# Side-chain substitutions in a nanobody against a DUF4404 domain

A small, acid-rich protein poses a mixed chemical problem. The helical surface considered here, on a DUF4404 domain-containing protein from Rhodobacterales, places aliphatic side chains beside polar and charged ones, so a binder must cover nonpolar area without stranding groups that prefer water. The binder is a 124-residue nanobody (VHH).

Target sequence: MTDQQKRISELTARINAAEPGTRHGLQPELERLIHELEAASAPVPPELRDLNETLLGEAIEAQFDNMPV

Starting nanobody: QVQLQESGGGLVQPGGSLRLSCAASGRSFSTFVEGWFRQAPGKGREFVASIRTRDGSTDYTDSVKGRFTISRDNAKNTMYLQMNNLKPEDTATYYCARGGPVVIDFTEENFQHWGQGTQVTVSS

Predicted structure:
Amino acid sequence: MTDQQKRISELTARINAAEPGTRHGLQPELERLIHELEAASAPVPPELRDLNETLLGEAIEAQFDNMPV
Amino acid sequence: QVQLQESGGGLVQPGGSLRLSCAASGRSFSTFVEGWFRQAPGKGREFVASIRTRDGSTDYTDSVKGRFTISRDNAKNTMYLQMNNLKPEDTATYYCARGGPVVIDFTEENFQHWGQGTQVTVSS
Repeated sequence: MTDQQKRISELTARINAAEPGTRHGLQPELERLIHELEAASAPVPPELRDLNETLLGEAIEAQFDNMPV
Repeated sequence: QVQLQESGGGLVQPGGSLRLSCAASGRSFSTFVEGWFRQAPGKGREFVASIRTRDGSTDYTDSVKGRFTISRDNAKNTMYLQMNNLKPEDTATYYCARGGPVVIDFTEENFQHWGQGTQVTVSS
């Protein structure tokens, strides 16, 4: 298993174990990992991109929940 | 938190059939990978079958292909394992498990939520 595969496994396990209301805090780490894979010309699993979009959406919703209406 | 509960285990003769159920409650991701593992006495947990809710794709360990079918009713948040043509070597405690949307390989460390287990005994 490559170091990159190990990092993917560890980060996704942390995201899955996190509470749904706070797991979006791991989105910056996931985006950085995706960028590192792209810079290395490594394939990025489509599921990883989908997860990043999910966390970004949750982060955006968290900002709206904190804004007065 | 996701909570998982298996049911449907029992004693059956070789060649028989059982259907296991795994009812889930609580929140996780909207897409995820769920699966079945089994543990025979004195052995580690081994992967049996998985289903990805994103596209419905399935994976099976070689020893159960053609005999076991995994399925899921997403509206009921319940996963099933149909086990046909059961053999004595299928005797084990069967566990359902849920991972996240991304599962690199089907090892127990990639699944973070587990049921309590249900016993399946195949005996002549």

All structures are models, and computation rather than experiment decides whether a substitution strengthens, weakens or maintains binding. Residues are numbered sequentially along each chain, not by an antibody scheme. Each trial alters the nanobody and is compared with the incumbent, the best design so far. The first incumbent is the starting sequence, which has no reliably modelled binding mode.

## 1. S28->Q

S28->Q in CDR1 is predicted to be deleterious. Glutamine offers a longer polar side chain than serine, but neither version settles on the target, so no contact accounts for the difference.

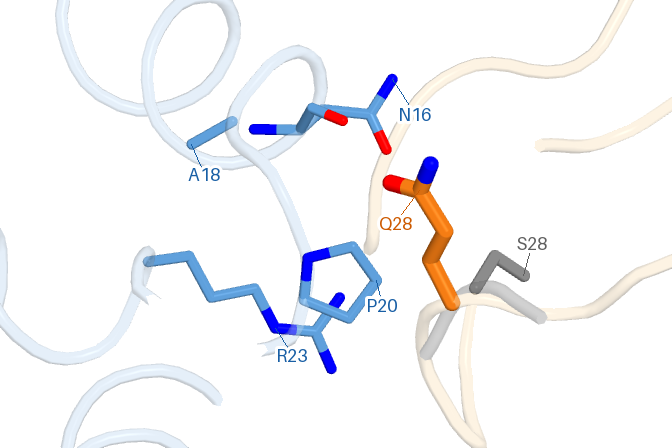
S28->Q near target N16, A18, P20 and R23, with the old side chain gray, the new one orange and target residues blue. Each close-up shows one of several predicted models, with close polar atoms joined by dashes; some don't hold up in repeat predictions, and the text doesn't count them.

## 2. T31->L

With T31->L in CDR1, predicted binding is reduced. A small hydroxyl-bearing residue gives way to a larger hydrophobic one, but the complex is too uncertain in both cases to suggest a cause.

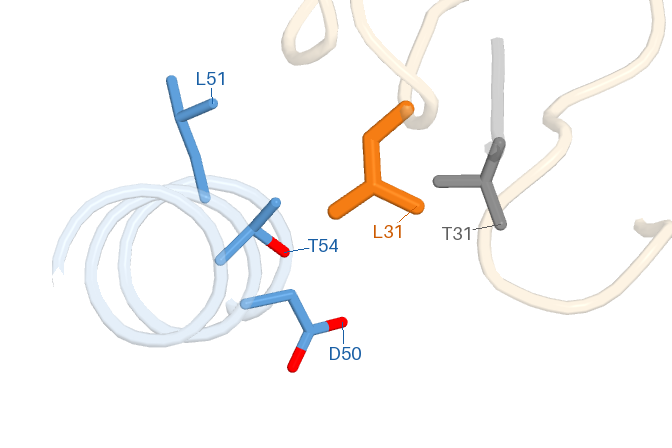
T31->L shown with target D50, L51 and T54.

## 3. P101->V

P101->V in CDR3 is predicted to diminish binding. Valine lifts the backbone constraint of proline, yet the nanobody still lacks a defined placement, and the result has no structural explanation.

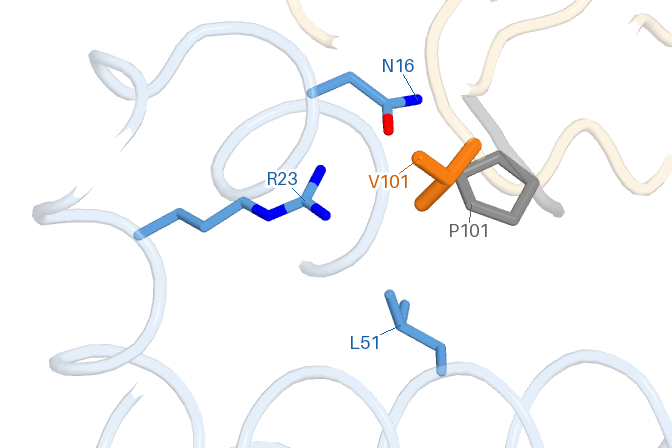
P101->V shown with target N16, R23 and L51.

## 4. R54->N

R54->N in CDR2 is predicted to be roughly neutral. The asparagine makes no persistent contact with the target, and the arginine had no well-defined partner to lose. The starting sequence remains the incumbent.

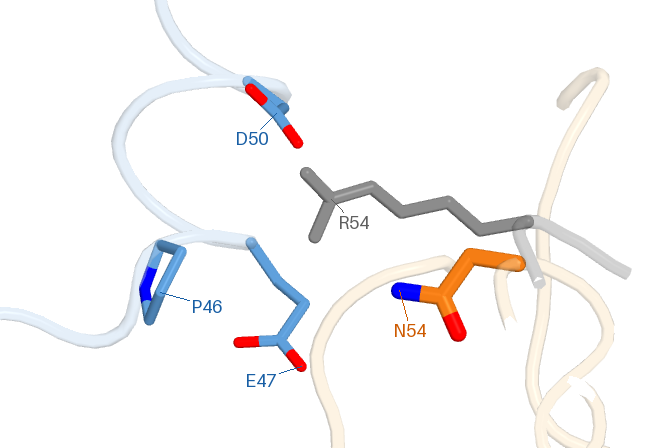
R54->N beside target P46, E47 and D50.

## 5. I104->Y

Predicted affinity rises with I104->Y in CDR3. The nanobody now adopts a defined orientation, with the tyrosine lying against target M1, Q5 and I8. A broad ring with a polar tip plausibly suits this partly nonpolar, partly exposed start of the target's first helix better than isoleucine does. The variant becomes the incumbent.

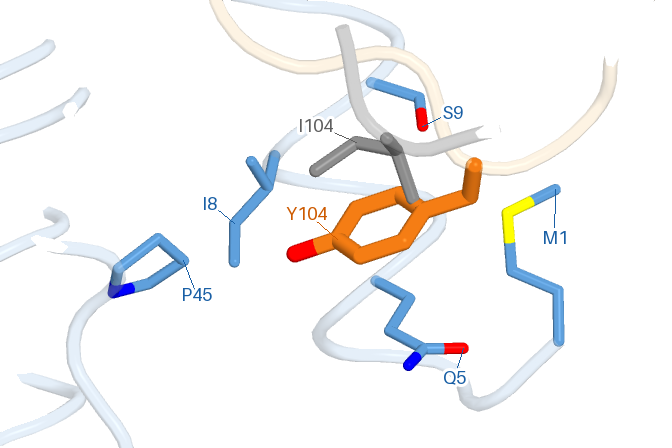
I104->Y with target M1, Q5, I8, S9 and P45.

## 6. P101->V

P101->V, now made alongside Y104, is predicted to be beneficial. Proline contacts only target E47, whereas valine also reaches T12 and L51, bridging two helices. The backbone of binder G99 gains a hydrogen bond to target N16, although binder F29 leaves N16 and binder R54 loses a salt bridge to target E47.

The contrast with trial 3 suggests that valine helps only once the loop is anchored. It is carried forward.

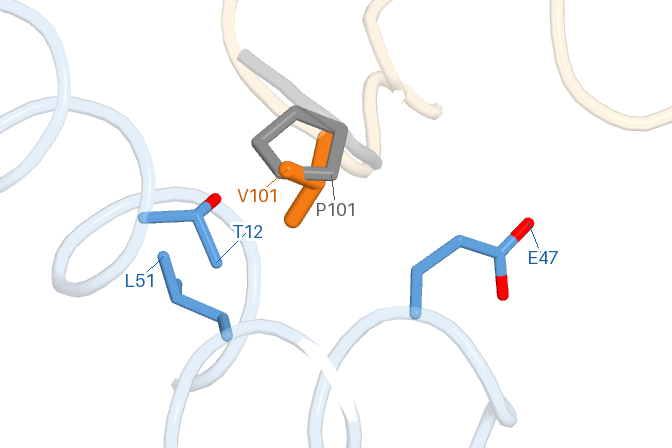
P101->V among target T12, E47 and L51.

## 7. T31->L

On this incumbent, T31->L is predicted to be strongly deleterious. Threonine only grazes target E47, while leucine rests against target D50, as binder R54 now does too. Elsewhere, binder Q1 loses its hydrogen bond to the backbone of target A18, and binder Q112 loses contact with target A13 and a hydrogen bond to N16. The larger side chain may shift the nanobody, trading distant polar contacts for a local gain.

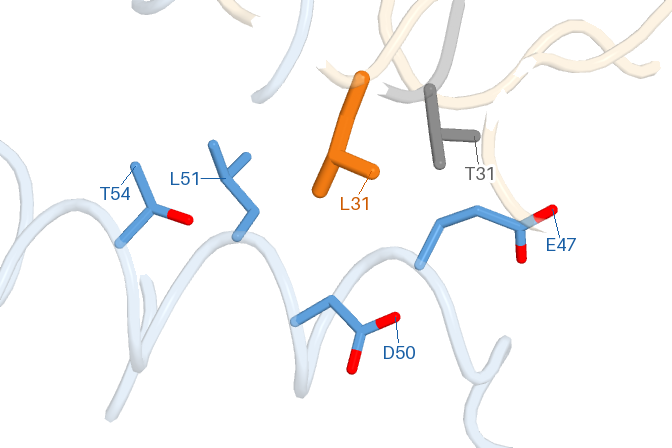
T31->L with target E47, D50, L51 and T54.

## 8. R54->E

R54->E makes predicted affinity fall sharply. In the incumbent, the arginine lies along target P46 and E47 and forms a salt bridge with D50; with glutamate, no dependable binding mode remains. Repulsion from the two target carboxylates is the likely cause. The neutral result in trial 4 is compatible with this, since asparagine is uncharged and that interface was not yet defined.

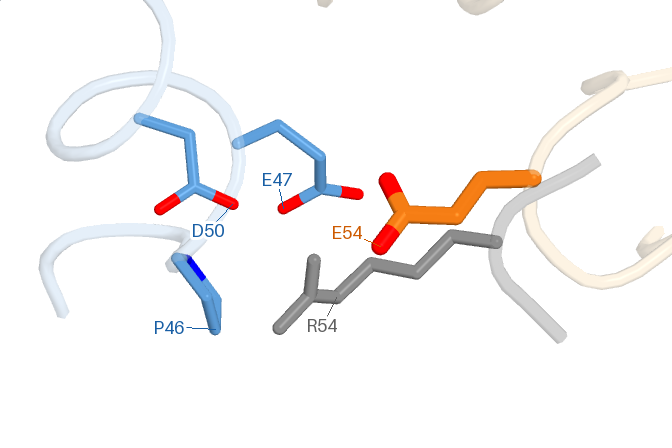
R54->E beside target P46, E47 and D50.

## 9. F29->R

F29->R in CDR1 is predicted to diminish binding greatly. The phenylalanine nestles among target I15, R23, L51 and T54, and the arginine variant has no stable placement. A positive charge is probably ill suited to a largely nonpolar patch bordered by another arginine.

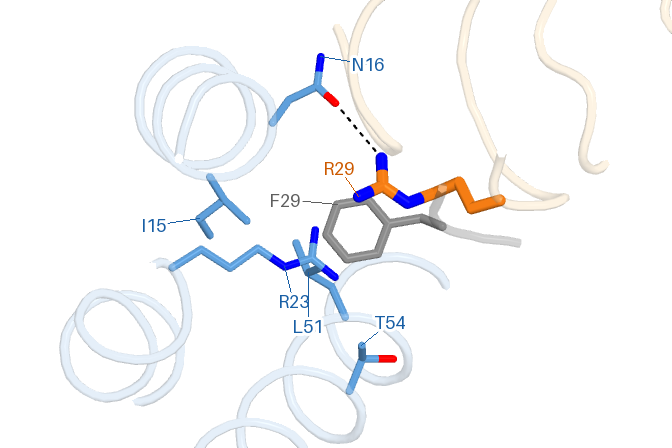
F29->R with target I15, N16, R23, L51 and T54.

## 10. S28->T

Predicted binding is improved by S28->T. Serine has no lasting target contact, whereas the threonine variant forms a backbone hydrogen bond between this position and target R23. The branched side chain may steady the local loop conformation, which the flexible glutamine of trial 1 would be less likely to do. T28 joins the incumbent.

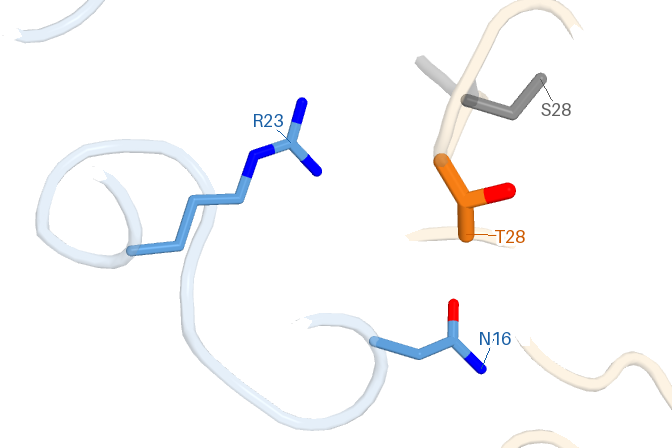
S28->T near target N16 and R23.

## 11. T31->L

With T28 in place, T31->L is predicted to reduce binding severely. Threonine has no consistent partner here, while leucine meets target D50 and L51, and binder R54 gains contact with D50. However, binder F29 loses target I15, and binder V102 loses both a backbone hydrogen bond to target T12 and contact with E47. As in trial 7, accommodating leucine appears to disturb other parts of the interface.

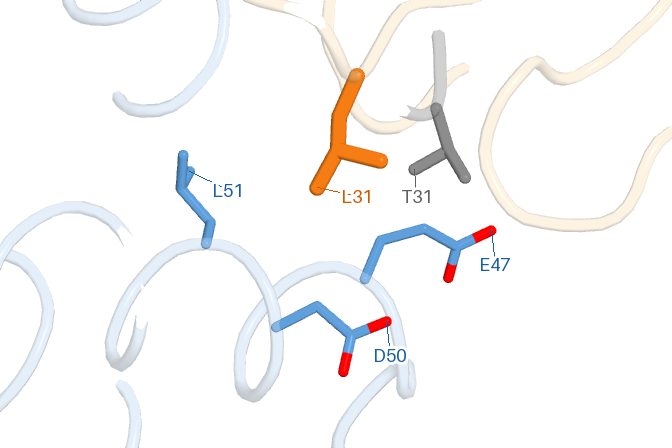
T31->L with target E47, D50 and L51.

## 12. T31->L, E34->M and D105->E

The combination of T31->L and E34->M in CDR1 with D105->E in CDR3 is predicted to boost binding. Leucine now sits against target D50 and T54, where threonine made no regular contact. Position 34 stays clear of the target as either residue, and E105 only brushes target M1, which D105 contacted more fully.

The surrounding CDR1 contacts reorganize. Binder R27 gains a salt bridge with target E61, binder T28 a side-chain hydrogen bond to target R23, and binder F32 a contact with target N16, while binder F29 withdraws from target I15, R23 and L51. Because leucine alone was unfavorable, one or both companion substitutions presumably change how it is accommodated, but this trial cannot apportion the gain. All three are retained.

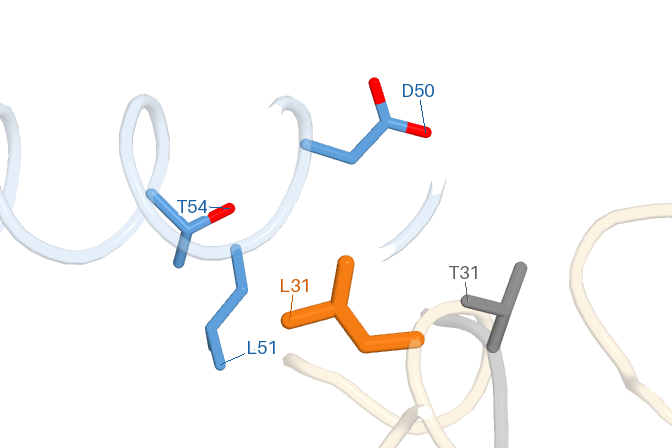
T31->L, one of this trial's three substitutions, with target D50, L51 and T54.

## 13. L31->R

L31->R is predicted to be highly deleterious. The leucine contacts with target D50 and T54 give way to an ill-defined complex. Although nearby carboxylates might seem to invite arginine, its length and charged tip may fit poorly where leucine lies close against the helix.

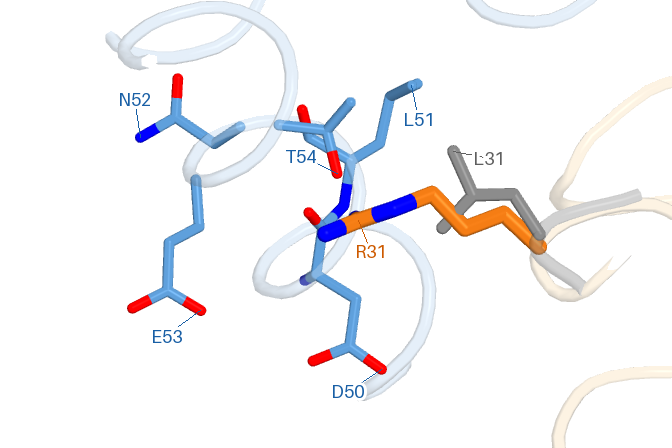
L31->R laid onto the earlier design's pose, with target D50, L51, N52, E53 and T54.

## 14. Y104->V

Predicted affinity falls steeply with Y104->V. Tyrosine spans target M1, Q5 and I8, and without it the model no longer places the nanobody reliably. Valine, like the original isoleucine, is a branched aliphatic residue that probably cannot cover the same surface.

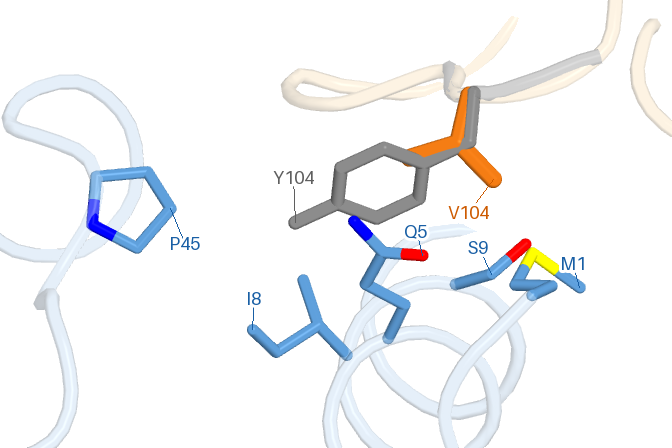
Y104->V laid onto the earlier design's pose, with target M1, Q5, I8, S9 and P45.

## 15. G100->L

G100->L in CDR3 greatly reduces predicted binding. Glycine makes only glancing contact with target T12 and N16, yet the leucine variant has no well-determined orientation. The loop may pass too close to the helix to admit a bulky side chain, or may need a backbone geometry that favors glycine.

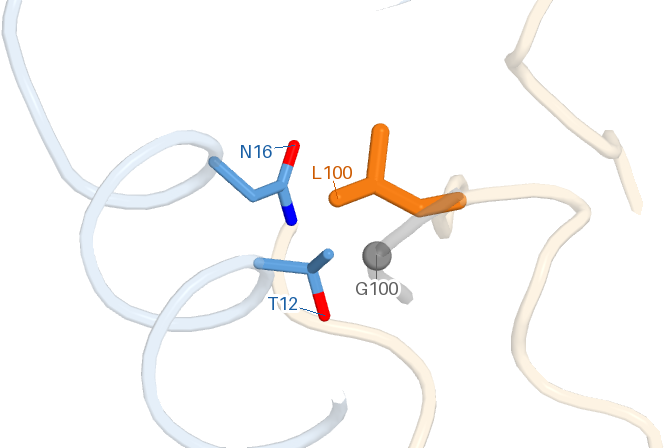
G100->L next to target T12 and N16.

## 16. L31->T

The reversion L31->T is predicted to diminish binding substantially. Threonine fails to keep the contacts with target D50 and T54. The salt bridge from binder R27 to target E61 and the side-chain hydrogen bond from binder T28 to target R23 also disappear. Closer contact of binder E105 with target M1, and relief of the like-charge approach between binder D55 and target E47, evidently do not compensate.

This isolates a contribution from leucine when M34 and E105 are present, although it was unfavorable in every background lacking them.

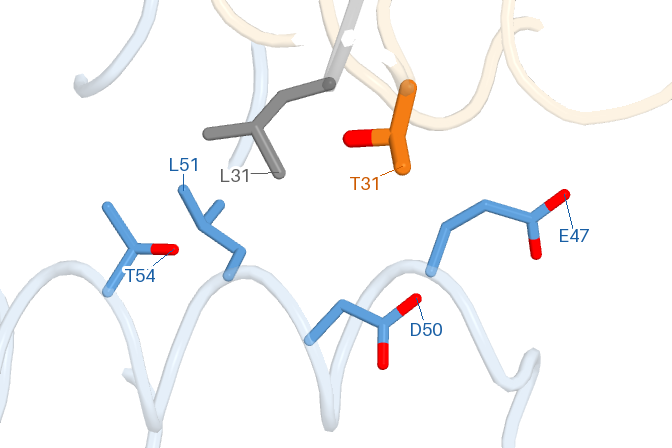
L31->T with target E47, D50, L51 and T54.

## 17. V101->P, Y104->N and N110->V

With V101->P, Y104->N and N110->V together in CDR3, predicted binding is much reduced. In the incumbent, V101 engages target T12, E47 and L51, Y104 covers target M1, Q5 and I8, and N110 just reaches target S9. The variant yields no credible complex. Earlier trials make the loss of valine and tyrosine the likely causes, but the three effects are not separated.

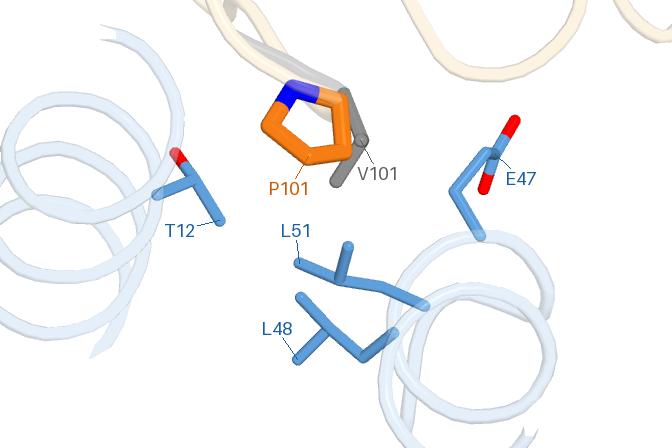
V101->P laid onto the earlier design's pose, with target T12, E47, L48 and L51.

## Overall design and target preferences

The best design is that of trial 12, carrying S28->T, T31->L, E34->M, P101->V, I104->Y and D105->E. Its predicted binding is far better than that of the starting nanobody, though the modelled interface is only moderately certain.

Final nanobody: QVQLQESGGGLVQPGGSLRLSCAASGRTFSLFVMGWFRQAPGKGREFVASIRTRDGSTDYTDSVKGRFTISRDNAKNTMYLQMNNLKPEDTATYYCARGGVVVYEFTEENFQHWGQGTQVTVSS

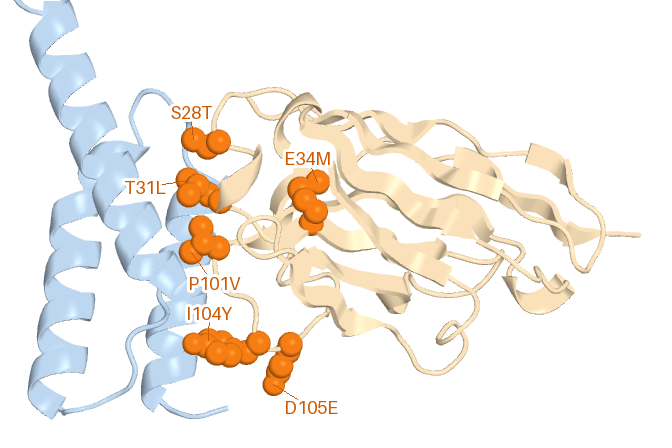
The whole final complex, with the target pale blue, the binder pale orange and side chains that differ from the start as orange spheres.

The predictions favor a CDR3 with a broad aromatic residue at 104 over target M1, Q5 and I8, a compact hydrophobic one at 101 between target T12, E47 and L51, and glycine at 100. Binder V102 adds nonpolar contact with target I8 and P45. Target N16 is a polar hub, hydrogen bonding with binder R98, G99, Q112 and H113, none of which was varied.

The acidic side of the site is matched by arginines, with binder R27, R52 and R54 pairing with target E61, E47 and D50, respectively; only position 54 was tested. In CDR1, the models prefer threonine at 28, facing target R23, and leucine at 31, against target D50 and T54, the latter only in the company of M34 and E105.

The predictions argue against a negative charge at 54, arginine at 29 or 31, bulk at 100 and a small side chain at 104. They also caution against judging a substitution in a single background, since the preferences at 31 and 101 both reverse as the rest of the nanobody changes.